Client: What surface does the binder cover on this target, a TetR family transcriptional regulator from Curtobacterium?

The target sequence is MTSQTAAEEEGPRTRAVNGAITALHDGGVTRFTLDIAAGHAGMAAEAVREFFPTDGALLAATVERWTQAISAQLVPLIAEKGTVAYLHALMAAHAEEPALMELLAYSLASAADPTVDGADYYRSAYRQFRESIFNGLVADVRDGREPATMDPVRGARQLLALYDGLRLQALLTATRMW

The starting binder, a 65-residue minibinder, is MPTKEEKTRDLARKLMAYFKFASGDDLTEISPEDFLRFAKRLLPVYVDDPDAVIDVFREIFKELN

A model of the two together, with the target as the first chain:
């Protein structure tokens, strides 16, 4: 064993999720299967099913890991520059990952059916995201990064609607809006 | 071929329609100042001419009174 990169020493659960990310880059979410992801991971599909019994379970874990890998570097911006600056940076980072954008749109649609694997995770993750935006806006008003006249409840609703609407329009056009 | 002005107006209308649909509120309950401030920061990620879109939003808000 060498002391090289952590990716080379990753456990089988992480390897399976990385294989899913590769599968999504190659064929998109509509062609995704657990078996394809296992192939990219260099793992038997049965070994992947020890961690993720279904395609949907693997996809939910993939959303979690992929979004966390991007957002972890950006969360400090909330305190440093404010919530809107964080969302700007997050949108820019996601724009560089079209496969992730496609997966997120698929996951949102899937979450409308509570019997779909991962639906509880997607609903909970979005709820937590909304709470983070709201809490960030409260702090922004307190610290002067947003006007004292902004109501954080109304502000969070407006900001999230703009955020979601812009991302949806970008995905549907597959290019810049203009 | 739609003109730049037509494309800009179309985008602004779609974003406002999505906002109304997603929020469940009618547009008269929003803060135009907050909305425009947020839009100025977010539009540049995806839109080449954000100011043109902002101008259409201002027009829409004036019509709503």
């Amino acid at each position: 064993m060498t002391s090289q990169t952590a990716a080379e020493e990753e456990g089988p659960r992480t390897r399976a999720v990385n294989g899913a990310i590769t599968a999504l880059h190659d064929g998109g979410v509509t062609r995704f299967t657990l078996d394809i992801a296992a192939g990219h991971a260099g793992m038997a599909a049965e070994a992947v099913r020890e961690f993720f019994p279904t395609d949907g379970a693997l996809l939910a874990a993939t959303v979690e890991r992929w979004t966390q890998a991007i957002s972890a570097q950006l969360v400090p911006l909330i305190a440093e520059k404010g919530t809107v600056a964080y969302l700007h940076a997050l949108m820019a980072a996601h724009a560089e990952e079209p496969a992730l954008m496609e997966l997120l749109a698929y996951s949102l649609a899937s979450a409308a059916d509570p019997t779909v694997d991962g639906a509880d995770y997607y609903r909970s993750a979005y709820r937590q995201f909304r709470e983070s935006i709201f809490n960030g806006l409260v702090a922004d008003v307190r610290d002067g990064r947003e006007p004292a006249t902004m109501d954080p409840v109304r502000g969070a609703r407006q900001l999230l609607a703009l955020y979601d609407g812009l991302r949806l329009q970008a995905l549907l056009t597959a290019t810049r809006m203009w | 071929m739609p003109t730049k002005e037509e494309k800009t107006r179309d985008l602004a209308r779609k974003l406002m329609a999505y906002f109304k649909f997603a929020s469940g509120d009618d547009l008269t309950e929003i803060s135009p100042e907050d909305f425009l401030r947020f839009a100025k920061r977010l539009l540049p990620v995806y839109v080449d001419d954000p100011d043109a879109v902002i101008d259409v939003f201002r027009e829409i808000f004036k019509e709503l009174n």

Consultant: It covers the target's helices around V84 to A92 and G155 to A170, plus loop residues near E146 and at the C-terminus. Every structure and binding outcome here is computed by prediction, not measured.

Client: Binder V45, in helix 2, rests against the target's H88, M91 and A92. Assuming V45->S were built, would it beat the parent sequence, our best design so far?

Consultant: Probably not; it is predicted to fall short. Serine hydrogen-bonds to H88 but leaves M91 and A92, and a polar bond apparently cannot replace that nonpolar packing.

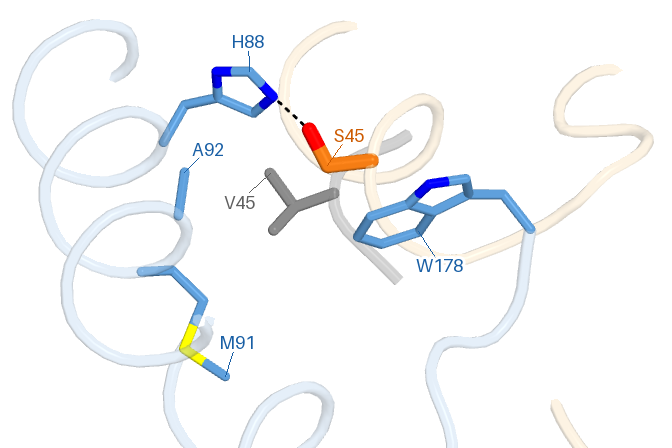
V45->S beside target H88, M91, A92 and W178, with the old side chain gray, the new one orange and target residues blue. Each close-up shows one of several predicted models, with close polar atoms joined by dashes; the discussion ignores those that don't recur across predictions.

Client: Binder Y46, also in helix 2, lies against target M91, L166, R167 and A170, and pairs backbones with M177. What would you anticipate from Y46->M?

Consultant: A steep decline in predicted binding. No reliable binding arrangement emerges. A flexible methionine presumably cannot fill the site as the broad ring does.

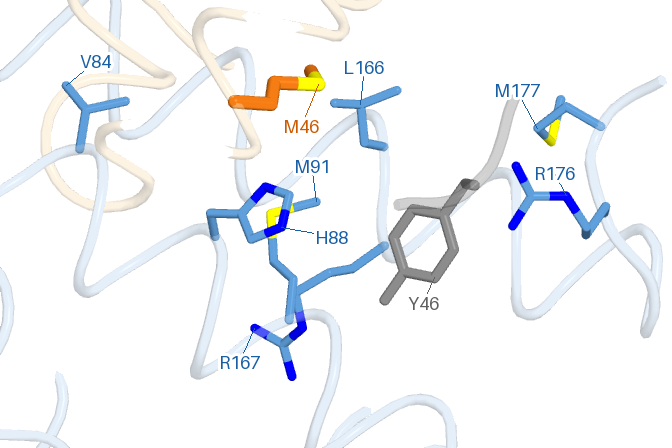
Y46->M laid onto the earlier design's pose, near target M91, L166, R167 and M177.

Client: Binder K4, in helix 1, has no lasting contact with the target. Would K4->E make the binder better?

Consultant: Probably not; predicted binding looks unchanged. Glutamate only grazes target W178, so charge seems to matter little here.

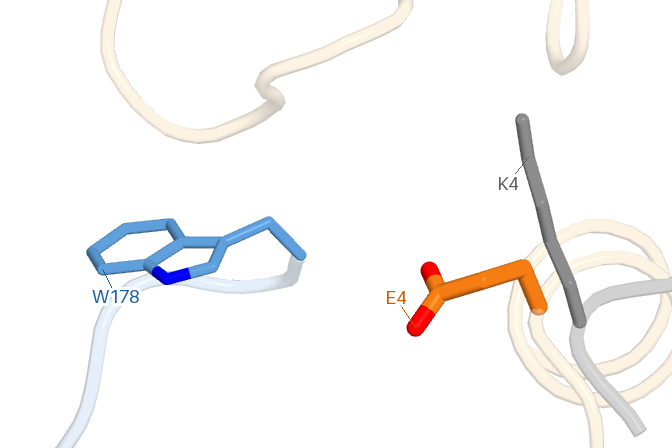
K4->E with target W178.

Client: Binder F35, in helix 2, just brushes target Q158 and L162. Does F35->Y improve binding?

Consultant: Yes, in the prediction, and this variant becomes the parent sequence. Tyrosine settles against both residues. Its ring plausibly suits the leucine, while its hydroxyl is at home near the polar glutamine.

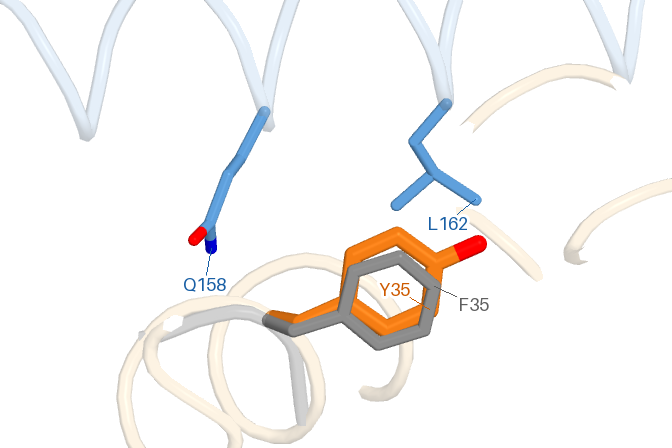
F35->Y with target Q158 and L162.

Client: Binder Y18, in helix 1, sits against target A161 and D164. Would a Y18->F variant outdo the parent sequence?

Consultant: Probably not; they are predicted to be even, so tyrosine stays. Phenylalanine keeps those contacts and adds G165 and L168, suggesting the ring does the work at this stage.

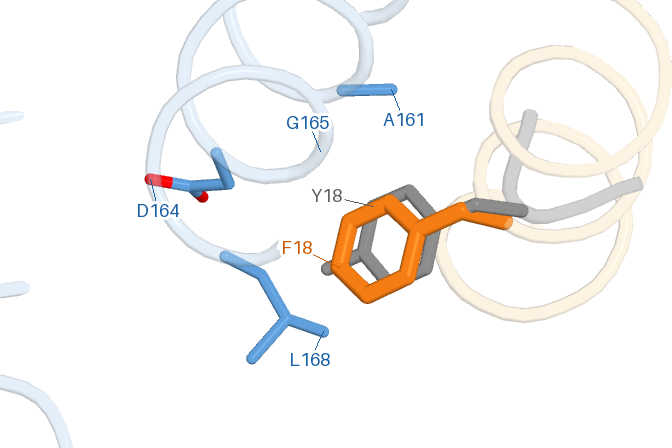
Y18->F with target A161, D164, G165 and L168.

Client: Binder I30, in the loop between helices 1 and 2, lightly touches target R154 and Q158. What would you expect from I30->K?

Consultant: A predicted improvement, so it joins Y35 in the parent sequence. Lysine makes no stable target contact itself. Elsewhere, binder Y18 gains hydrogen bonds to Q169 and the G165 backbone, and binder A22's backbone bonds to R157, while some helix 1 packing is lost. The benefit may be indirect, with a solvent-friendly loop residue letting helix 1 reseat.

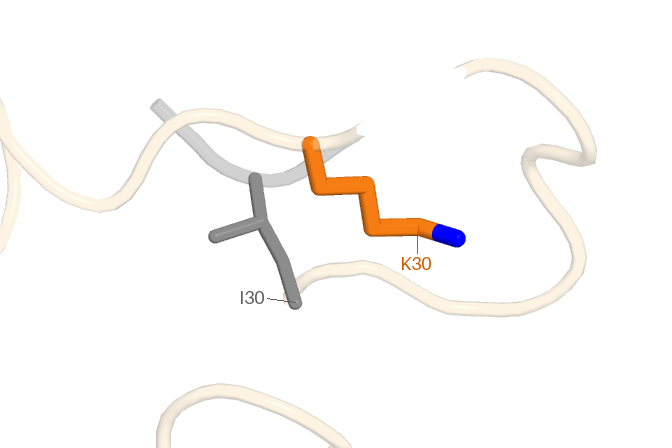
I30->K with the old binder laid onto the new pose and no target residue close enough to draw.

Client: Binder D48, in the loop after helix 2, now pairs its backbone with that of target W178. Would the substitution D48->L help?

Consultant: Probably not; predicted binding looks far worse. Leucine keeps the pairing and leans on W178, but the new hydrogen bonds from binder Y18 and A22 disappear. The local contacts don't explain the drop, though losing a negative charge near target R176 might contribute.

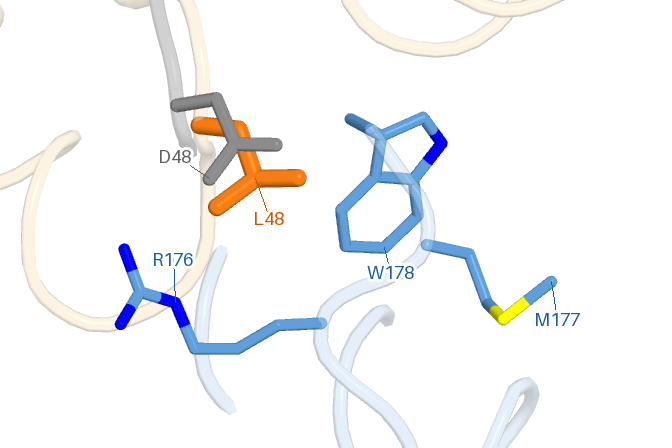
D48->L with target R176, M177 and W178.

Client: Binder R37, in helix 2, forms a salt bridge with target E146 and rests on P147. Does R37->W strengthen binding?

Consultant: No, it is predicted to weaken it greatly. Tryptophan still touches P147 and hydrogen-bonds to E146, but cannot pair charges with it. That likely matters, as a new salt bridge from binder E29 to target R154 doesn't rescue the design.

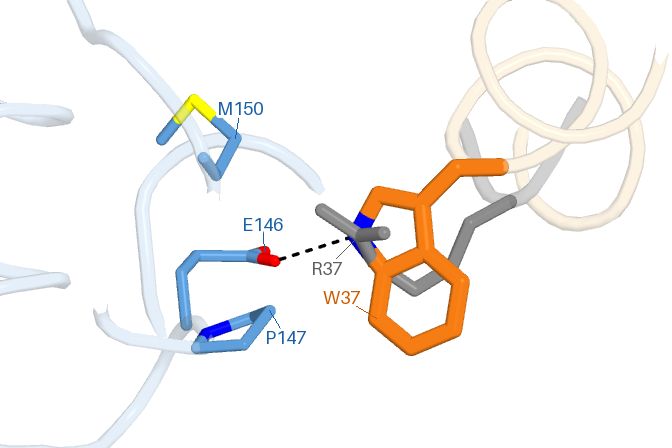
R37->W with target E146, P147 and M150.

Client: Binder V45 still meets target H88, M91 and A92. Assuming V45->Y were built, would it beat the parent sequence?

Consultant: Probably not; it is predicted to fall far short. Tyrosine keeps those neighbors and reaches A95, yet binder Y18 and A22 lose their hydrogen bonds. Taken with serine, this suggests a site for a compact nonpolar side chain, where extra bulk disturbs the binder's seating.

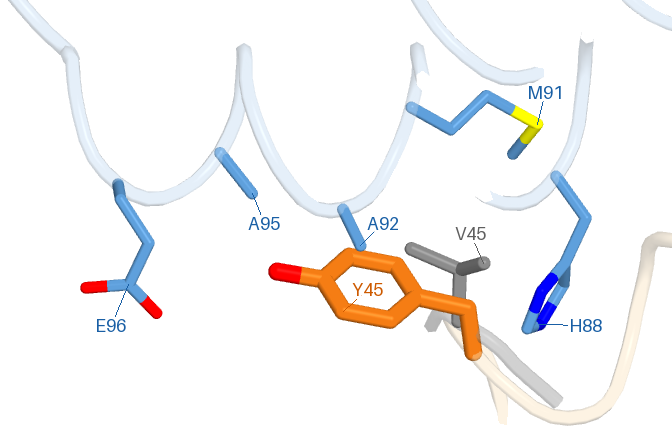
V45->Y with target H88, M91, A92, A95 and E96.

Client: Binder L43, in helix 2, contacts target L166. If you tried L43->K, what would you anticipate?

Consultant: A large predicted decline, with no dependable placement on the target. The likely cause is a charge pushed into a greasy contact between leucines.

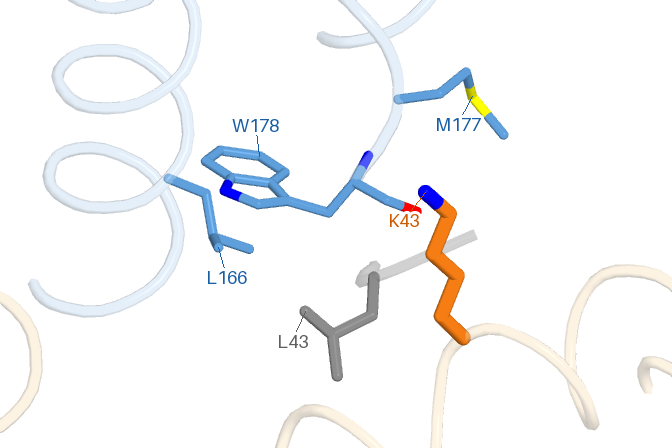
L43->K laid onto the earlier design's pose, near target L166, M177 and W178.

Client: Binder V47, in the loop after helix 2, lies against target W178. Would V47->D make the binder better?

Consultant: Probably not; it looks much worse in the prediction. Aspartate holds no lasting contact, the binder shifts, and binder L11 also leaves W178. The tryptophan's ring seems to need nonpolar company.

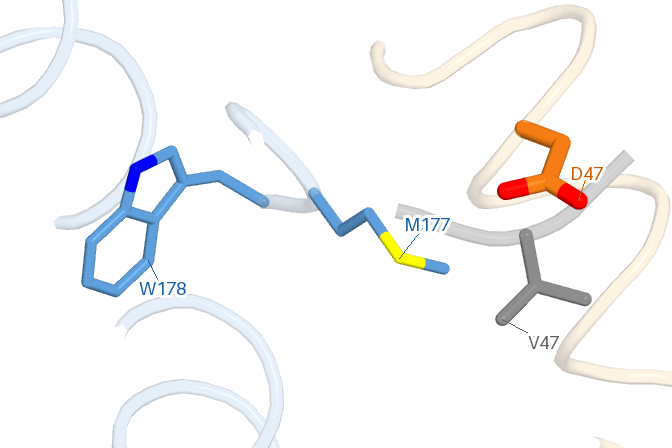
V47->D with target M177 and W178.

Client: Binder R41, in helix 2, touches target V84, forms a salt bridge with E146 and bonds to H88 through its backbone. Does R41->P improve binding?

Consultant: No, predicted binding is far weaker. Proline retains the V84 and H88 contacts but loses the salt bridge, and the hydrogen bonds from binder Y18 and A22 go too. Proline also strains helices, so either charge or shape could be responsible.

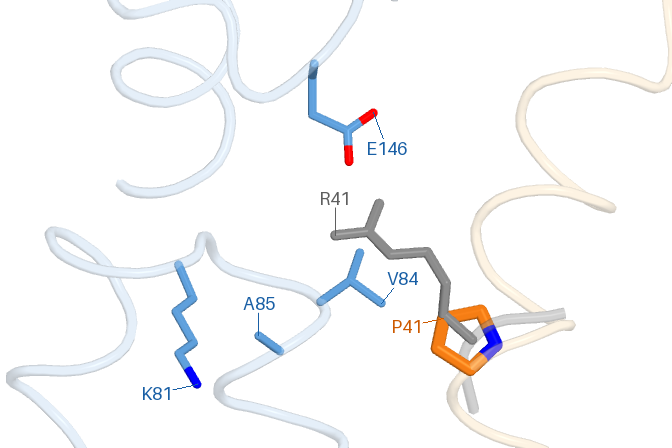
R41->P with target K81, V84, A85 and E146.

Client: Binder D34, early in helix 2, rests on target M150 and forms a salt bridge with R154. Would a D34->P variant outperform the parent sequence?

Consultant: Probably not; it is predicted to trail badly, and no convincing complex forms. Proline removes the charge partner for R154 and may also distort the local backbone.

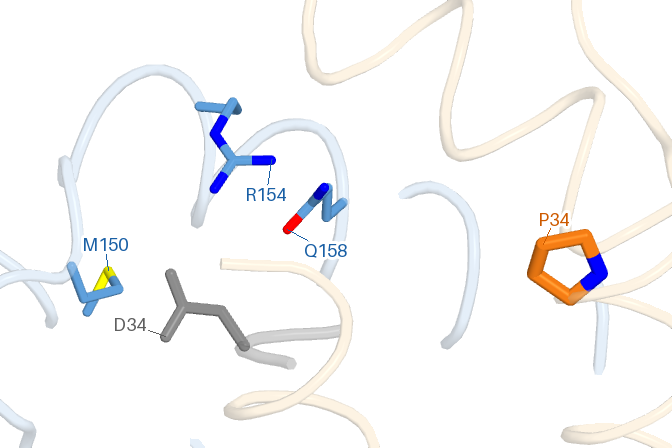
D34->P laid onto the earlier design's pose, near target M150, R154 and Q158.

Client: Binder A39, in helix 2, sits against target L162. What outcome would you expect from A39->Y?

Consultant: A sharp predicted decline. The binder finds no trustworthy fit, presumably because a space suited to a methyl group cannot take a whole ring.

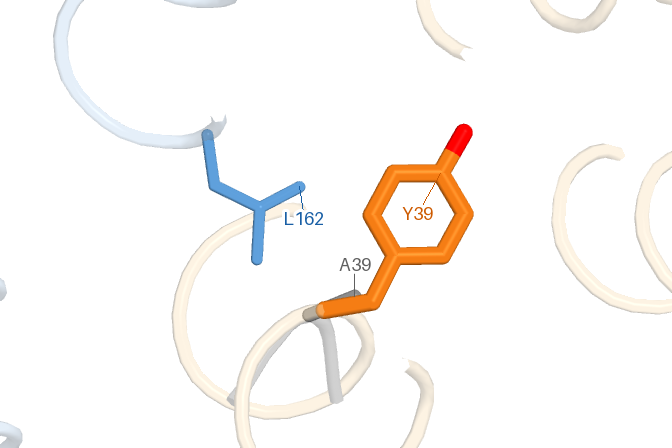
A39->Y with target L162.

Client: Binder L11, in helix 1, contacts target W178. Would the substitution L11->A be an improvement?

Consultant: Probably not; predicted binding looks far worse. Alanine still touches W178 and binder L15 now reaches it too, but binder K14 and Y18 lose interactions with Q169. Leucine's bulk may hold helix 1 in position.

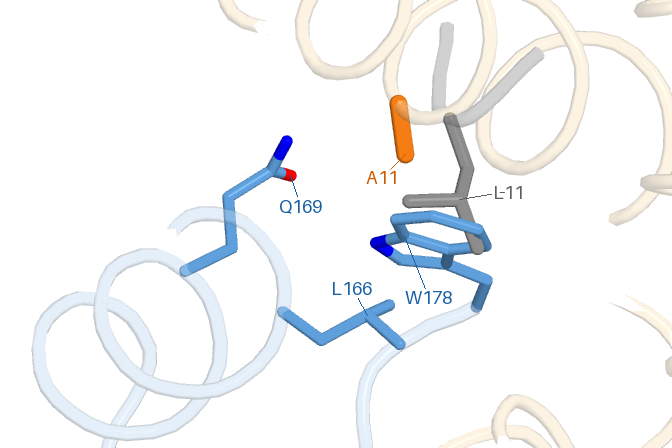
L11->A with target L166, Q169 and W178.

Client: Which design comes out best overall?

Consultant: The one carrying F35->Y and I30->K, which is predicted to bind far better than the start, with a confidently modelled interface.

Its sequence is MPTKEEKTRDLARKLMAYFKFASGDDLTEKSPEDYLRFAKRLLPVYVDDPDAVIDVFREIFKELN

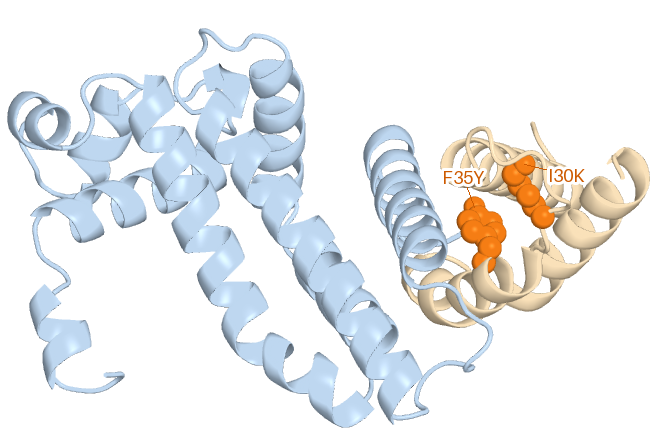
The whole final complex, with the target pale blue, the binder pale orange and side chains that differ from the start as orange spheres.

Client: What does this target want from a binder?

Consultant: The predictions favor a nonpolar helix 2 face against the target's V84, M91, L162 and L166. On the binder, that means a broad ring at 46, compact valine at 45, leucine at 43, something small at 39 and tyrosine over phenylalanine at 35. F38 and L42 also pack extensively, though neither is varied here. Nonpolar L11 and V47 cover target W178.

Around that core, they favor binder R37 and R41 facing target E146, D34 facing R154, and aspartate over leucine at 48. Lysine is preferred to isoleucine at loop position 30. Position 4 tolerates either charge, and 18 takes either ring, although that comparison precedes the tyrosine's hydrogen bonds.

They argue against charges in the nonpolar contacts, prolines in place of helix 2's salt-bridging residues, extra bulk at 39 or 45, and trimming 11, 45 or 46.